The target is ribosomal protein L7Ae from Christensenella.

Target sequence: MGNEKFLRFLGLAARAGKLVYGAQGVDQAIKKRRAKLVIVDGSASENTKKEIGDACTYYRVRVIVLDESGVLGRSLHKPNNKVIGIVCPQFAQSAWDKYNAISGGETIEQD

Starting binder sequence: NELLERLEKIVEDFIEDAEELLEFIIKAGLSPKSSAEMMENIVKSFIKDLKEAIKEAEEEANQ

A model of the two together, with the target as the first chain:
Amino acid sequence: MGNEKFLRFLGLAARAGKLVYGAQGVDQAIKKRRAKLVIVDGSASENTKKEIGDACTYYRVRVIVLDESGVLGRSLHKPNNKVIGIVCPQFAQSAWDKYNAISGGETIEQD
Amino acid sequence: NELLERLEKIVEDFIEDAEELLEFIIKAGLSPKSSAEMMENIVKSFIKDLKEAIKEAEEEANQ
Repeated sequence: MGNEKFLRFLGLAARAGKLVYGAQGVDQAIKKRRAKLVIVDGSASENTKKEIGDACTYYRVRVIVLDESGVLGRSLHKPNNKVIGIVCPQFAQSAWDKYNAISGGETIEQD
Repeated sequence: NELLERLEKIVEDFIEDAEELLEFIIKAGLSPKSSAEMMENIVKSFIKDLKEAIKEAEEEANQ
């Protein structure tokens, strides 16, 4: 499972100033309609996953929950970071496309 | 292990970011204003990373 292109692209988005970080900050970005894609690390608590997932569902924001733990922190040089939001539509669409190209059929719609 | 290795990685990442961001700007058709802001941000991030690496190395040397 090669997530390298996807994770590298998230790093680029971070350095281009197009990410918000942390469960609280991302939740606010969702509610203010700034977040265009949300990504949750596998190590996030179940409460965090549920709260972020519910907010994304209500506000119609796409969400990716990664299986691996610690990947967001390592990729973004923020070891405690478990939730991010992409606030640029173009970066969000590209990130979504890169993730789905790897996954091949992994969708959250079948919940 | 060395500060030099860390700085080299930061520089390499910046070069890769600049190349990838330029490609993204062209492909996505981003405005000149948005493009300039994004390029400015990757430069600021690069400078921040350099300063942090140097600061942390100085703190370790003083312990």

Every statement about binding here comes from a computed assessment of a predicted structure, and neither structures nor outcomes are measured.

The first candidate carries D17E and F24L, both in the binder's first helix, and is predicted to bind more weakly than the start. In the starting design, D17 forms a salt bridge with target R15 and touches target L12, while F24 rests against target F9, Q90, F91 and S94. The candidate cannot be placed reliably on the target, so neither mutation can be singled out. The start remains the incumbent.

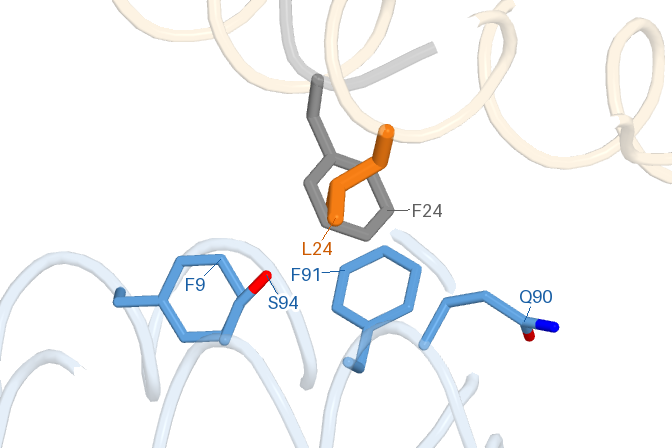
F24L is shown with target F9, Q90, F91 and S94, with the old side chain gray, the new one orange and target residues blue. These views use one predicted model apiece and draw its polar contacts as dashes; the text follows the consensus of the predictions, so the two can differ.

With D17T and the loop mutation L30I, the binder is predicted to bind more tightly. T17 still touches target R15 but gives up the salt bridge and the contact with target L12, and binder S45 also loses touch with R15. I30 meets target Q90 as the leucine did. These contacts do not explain the gain. Both mutations pass into the new incumbent.

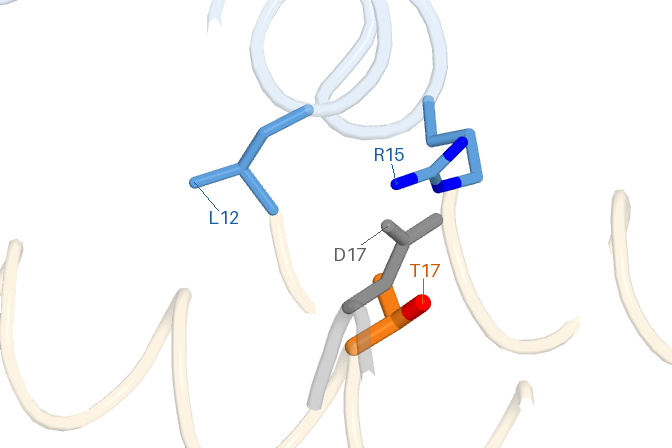
D17T is shown with target L12 and R15.

L21I and A28I, in the first helix, give a candidate predicted to bind far worse than the incumbent. Beforehand, L21 only grazes target L12, A16 and F91, and A28 sits against target Q90. No dependable pose emerges afterward. Isoleucine branches close to the backbone and may fit poorly at one or both sites. Neither mutation is kept.

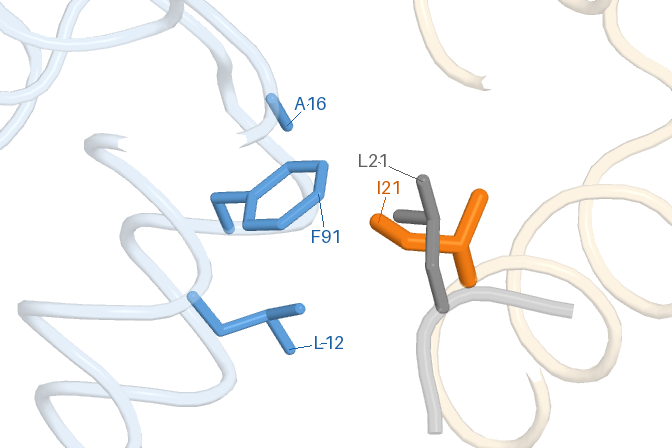
L21I is shown with target L12, A16 and F91.

The pair L22F and F46Y is predicted to bind better, and becomes the incumbent. Position 22 makes no lasting target contact with either side chain. Neither does F46, in the second helix, but Y46 lies against target R15 and hydrogen bonds to it. Binder D13 gains salt bridges to target R8 and R15, and binder S45 a hydrogen bond to R15, while I30 leaves target Q90. The added hydroxyl is a plausible cause, though it is not tested apart from L22F.

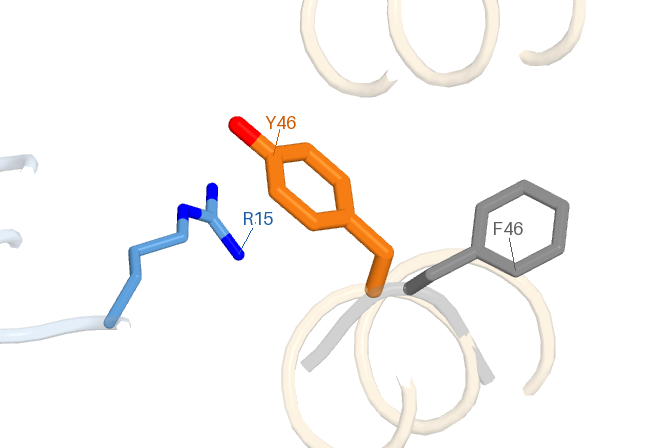
F46Y is shown with target R15.

Combining E20D, F24K and E37D yields a binder predicted to bind far more weakly, so the incumbent stays. There, E20 bridges to target R8 and touches target L12, F24 covers target F9, Q90 and F91, and second-helix E37 pairs with target K18. The candidate has no trustworthy pose. The shorter acids may fall short of their partners, and lysine probably suits the aromatic patch poorly.

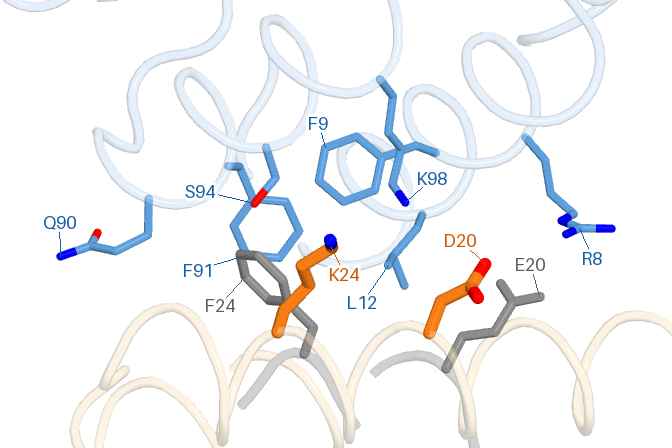
F24K and E20D are shown with target R8, F9, L12, Q90, F91, S94 and K98.

A candidate with E20M and Y46F is predicted to bind worse and is set aside. M20 keeps contact with target R8 and L12 but cannot form the salt bridge to R8. F46 loses the tyrosine's hold on target R15, both salt bridges from binder D13 vanish, and I30 returns to target Q90. This reverses much of what arrived with Y46, suggesting that its hydroxyl supports the surrounding polar contacts, although the lost charge at 20 may also matter.

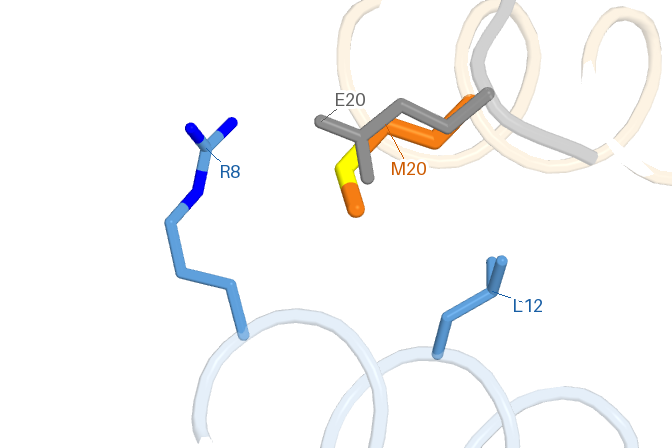
E20M is shown with target R8 and L12.

E16M, L21N and D49V together are predicted to bind much worse, and none is retained. In the incumbent, E16 pairs with target R8, second-helix D49 pairs with target R15, and L21 brushes target L12 and F91. The mutations remove two acids facing arginines and put a polar amide beside nonpolar surface. Any of these could hurt, and there is no reliable pose to help distinguish them.

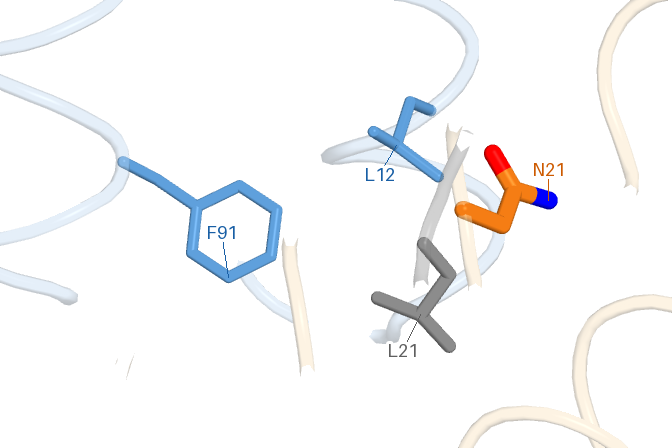
L21N is shown with target L12 and F91.

With T17D, F24L and I42V, the binder is predicted to bind more tightly. T17 offered a hydrogen bond to target R8, whereas the restored aspartate bridges to both R8 and R15 and touches target L12. L24 keeps target Q90 and F91 but lets go of F9. In the second helix, V42 stays against target R15, trading a backbone hydrogen bond with it for contact with target A16.

Nearby, binder E20 reaches target F9 and switches its salt bridge from R8 to K98. Binder D13 loses its bridge to R15 but adds a backbone hydrogen bond with R8, and binder M38 leaves A16. An acid between two arginines is an appealing explanation, but no mutation is isolated. All three enter the incumbent.

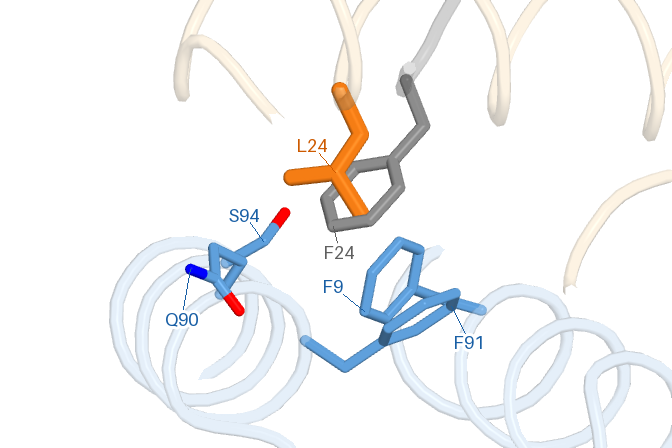
F24L is shown with target F9, Q90, F91 and S94.

The candidate bearing L21F, Y46F and A61E is predicted to bind far worse and is dropped. The incumbent's L21 now nestles against target L12 and F91, Y46 hydrogen bonds to target R15, and A61, near the end of the second helix, has no consistent target contact. The new pose is uncertain, but crowding at 21 and the missing hydroxyl at 46 are likelier causes than the mutation at 61.

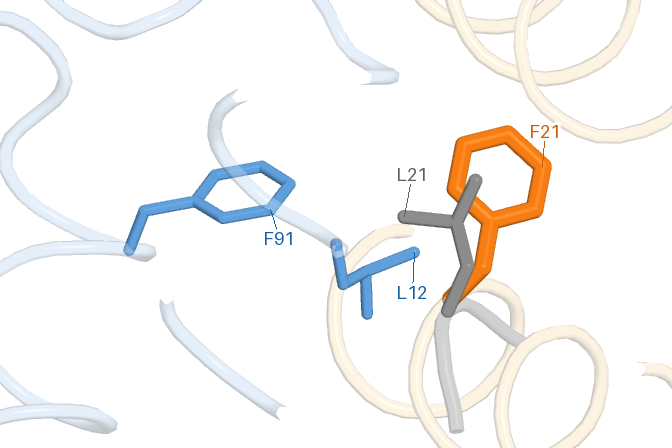
L21F is shown with target L12 and F91.

E20W, L21Y and N41L produce a binder predicted to bind much more weakly, leaving the incumbent in place. E20 and L21 normally cover target F9, L12 and F91 between them, with E20 also bridging to target K98. Second-helix N41 hydrogen bonds to the backbone of target A16, which a leucine side chain cannot do. No credible pose results, perhaps because polar links are lost while two large rings are added side by side.

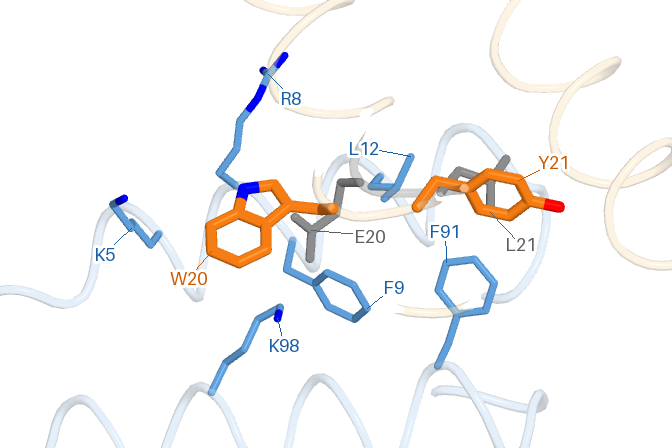
E20W and L21Y are shown with target K5, R8, F9, L12, F91 and K98.

When D13Q is paired with V42T, the candidate is predicted to bind worse. Q13, in the first helix, only skims target R8, where aspartate made a salt bridge and a backbone hydrogen bond. T42 gains a backbone hydrogen bond with target R15 but loses valine's snug contact with R15 and A16. Binder E16 loosens against R8, and binder D17 loses its bridge to R15. Both arginines appear less well held, and the incumbent stands.

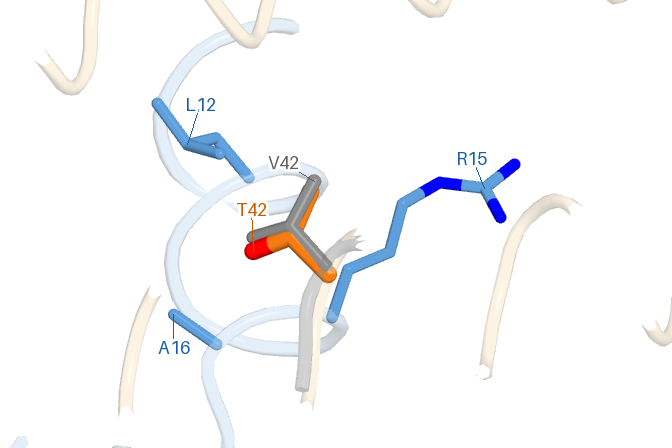
V42T is shown with target L12, R15 and A16.

E20F with Y46E is predicted to bind far more weakly and is not adopted. The mutations remove the acid that pairs with target K98 and the ring that lies along target R15. Glutamate might seem a natural partner for arginine, but it may lack the tyrosine's reach and flat surface. With no settled pose, that remains conjecture.

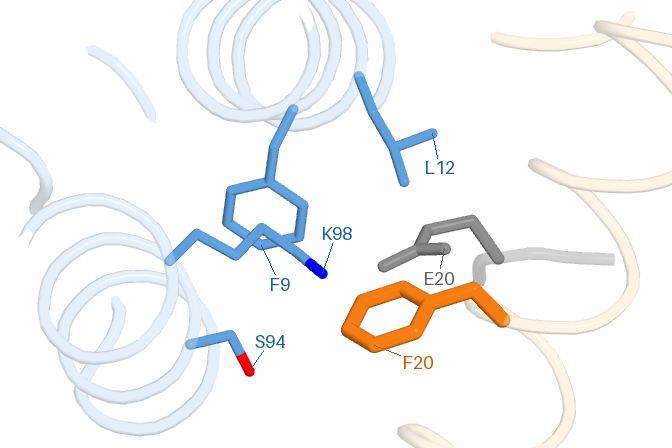
E20F is shown with target F9, L12, S94 and K98.

A binder carrying D13T and L24E is predicted to bind much worse. T13 hardly reaches target R8, losing the aspartate's salt bridge and backbone hydrogen bond, and binder E16 no longer lies against R8. E24 abandons target Q90 and F91 for contact with F9 and a hydrogen bond to S94. That bond probably cannot repay placing a charge beside aromatic rings while loosening the grip on R8. The incumbent is unchanged.

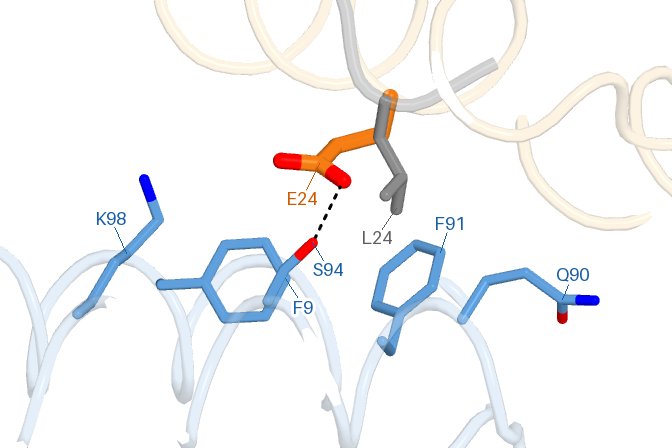
L24E is shown with target F9, Q90, F91, S94 and K98.

D13N and S45A give a candidate predicted to bind more weakly, and neither is carried forward. N13 preserves the backbone hydrogen bond with target R8 but not the salt bridge. A45, in the second helix, still touches target R15 but lacks serine's hydrogen bond to it. Since the other contacts hold, the cost likely comes from the missing charge, the missing hydroxyl or both.

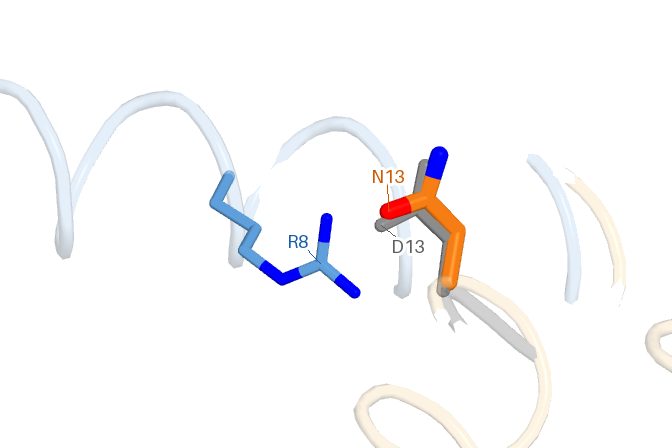
D13N is shown with target R8.

With N41Q and S45W, the binder is predicted to bind far worse. Q41 hydrogen bonds to target R15 instead of the A16 backbone, and W45 leaves R15 to lean on target R8 and L12. The whole binder shifts: D13 and E16 bridge to target K5 and give up contacts with R8, while L24 picks up target F9. Tryptophan may be too large for the serine's place. The incumbent holds.

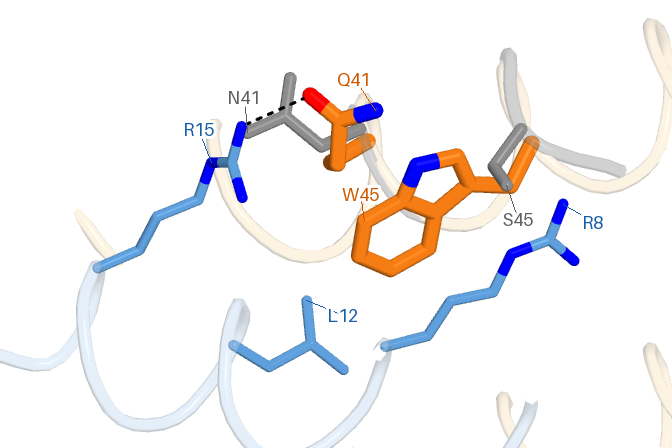
N41Q and S45W are shown with target R8, L12 and R15, with the old binder laid onto the new pose.

The combination of D13Y, E20Y and S45D is predicted to bind much more weakly and is discarded. Y13 keeps the backbone hydrogen bond with target R8 but has no salt bridge, and Y20 retains target L12 while losing F9 and K98. Binder E16 loosens against R8, and binder M38 regains target A16. D45 swaps a hydrogen bond for a salt bridge with target R15, which apparently does not make up for the acids removed from the first helix.

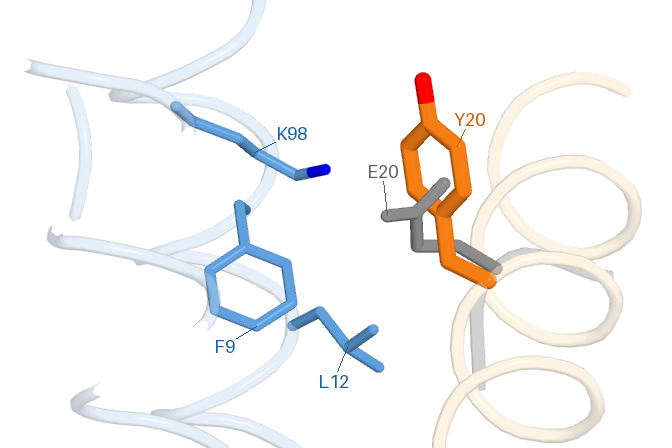
E20Y is shown with target F9, L12 and K98.

E16P plus E20F is predicted to bind worse, so the incumbent is retained. P16 touches target R8 without a salt bridge, and F20 spreads over target K5, R8, F9 and K98. Binder E23 takes over the bridge to K98, but D17 loses its bridge to R8 and L21 lifts off target L12 and F91. The ring's broad contact seems not to offset these losses, and proline may also strain the first helix.

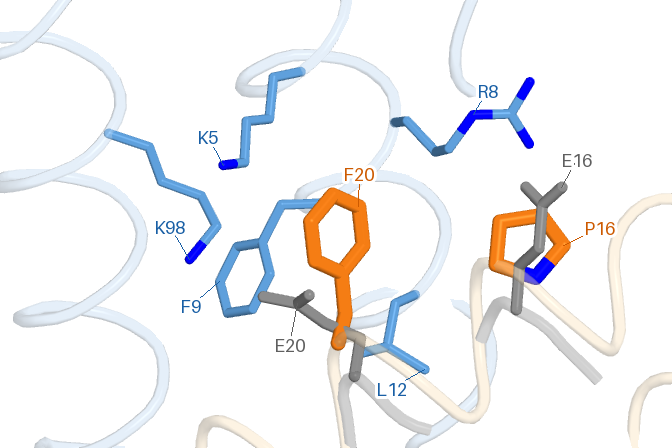
E20F and E16P are shown with target K5, R8, F9, L12 and K98.

A candidate with I30T and Y46W is predicted to bind far worse and is not kept. In the incumbent, loop residue I30 touches target Q90 and Y46 hydrogen bonds to target R15. Threonine offers less nonpolar surface, and tryptophan is bulkier than tyrosine and has no hydroxyl. The pose is too uncertain to show which matters.

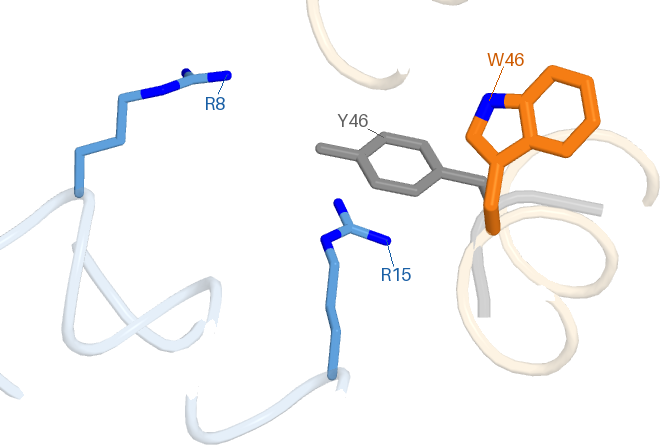
Y46W is shown with target R8 and R15, with the candidate laid onto the incumbent's pose.

The best design overall is the incumbent established by T17D, F24L and I42V. It differs from the start by L22F, F24L, L30I, I42V and F46Y, with position 17 back at aspartate. It is predicted to bind far more tightly than the start, and its interface is modelled with confidence.

Final binder sequence: NELLERLEKIVEDFIEDAEELFELIIKAGISPKSSAEMMENVVKSYIKDLKEAIKEAEEEANQ

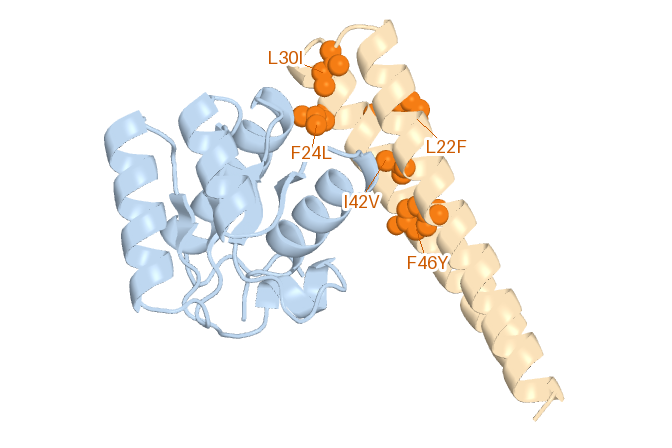
The whole final complex is shown with the target pale blue, the binder pale orange and side chains that differ from the start as orange spheres.

The predictions favor a binder that surrounds target R8 and R15 with acids and hydrogen bond partners. On the first helix, D13 and E16 pair with R8, and D17 spans both arginines. On the second, R15 is met by a small hydroxyl-bearing residue at 45, tyrosine at 46 and aspartate at 49. Glutamate at binder position 20 serves twice, laying its carbon chain against target F9 and L12 while its charge meets K98. Asparagine at 41 supplies a hydrogen bond to the target's A16 backbone.

Beside this polar network, the predictions favor nonpolar side chains of modest size. Leucines at 21 and 24 cover target L12, Q90 and F91, A28 and I30 meet target Q90, M38 lies against target K18 and F91, and V42 fits against target R15 and A16. Phenylalanine at 24 also appears in improved candidates.

The predictions argue against neutralizing binder positions 13, 16 or 20, putting a charge at 24, placing a large ring at 45, or replacing L21 or Y46. Each of these was tried only alongside other mutations, so they are patterns across candidates, and the individual costs remain unknown.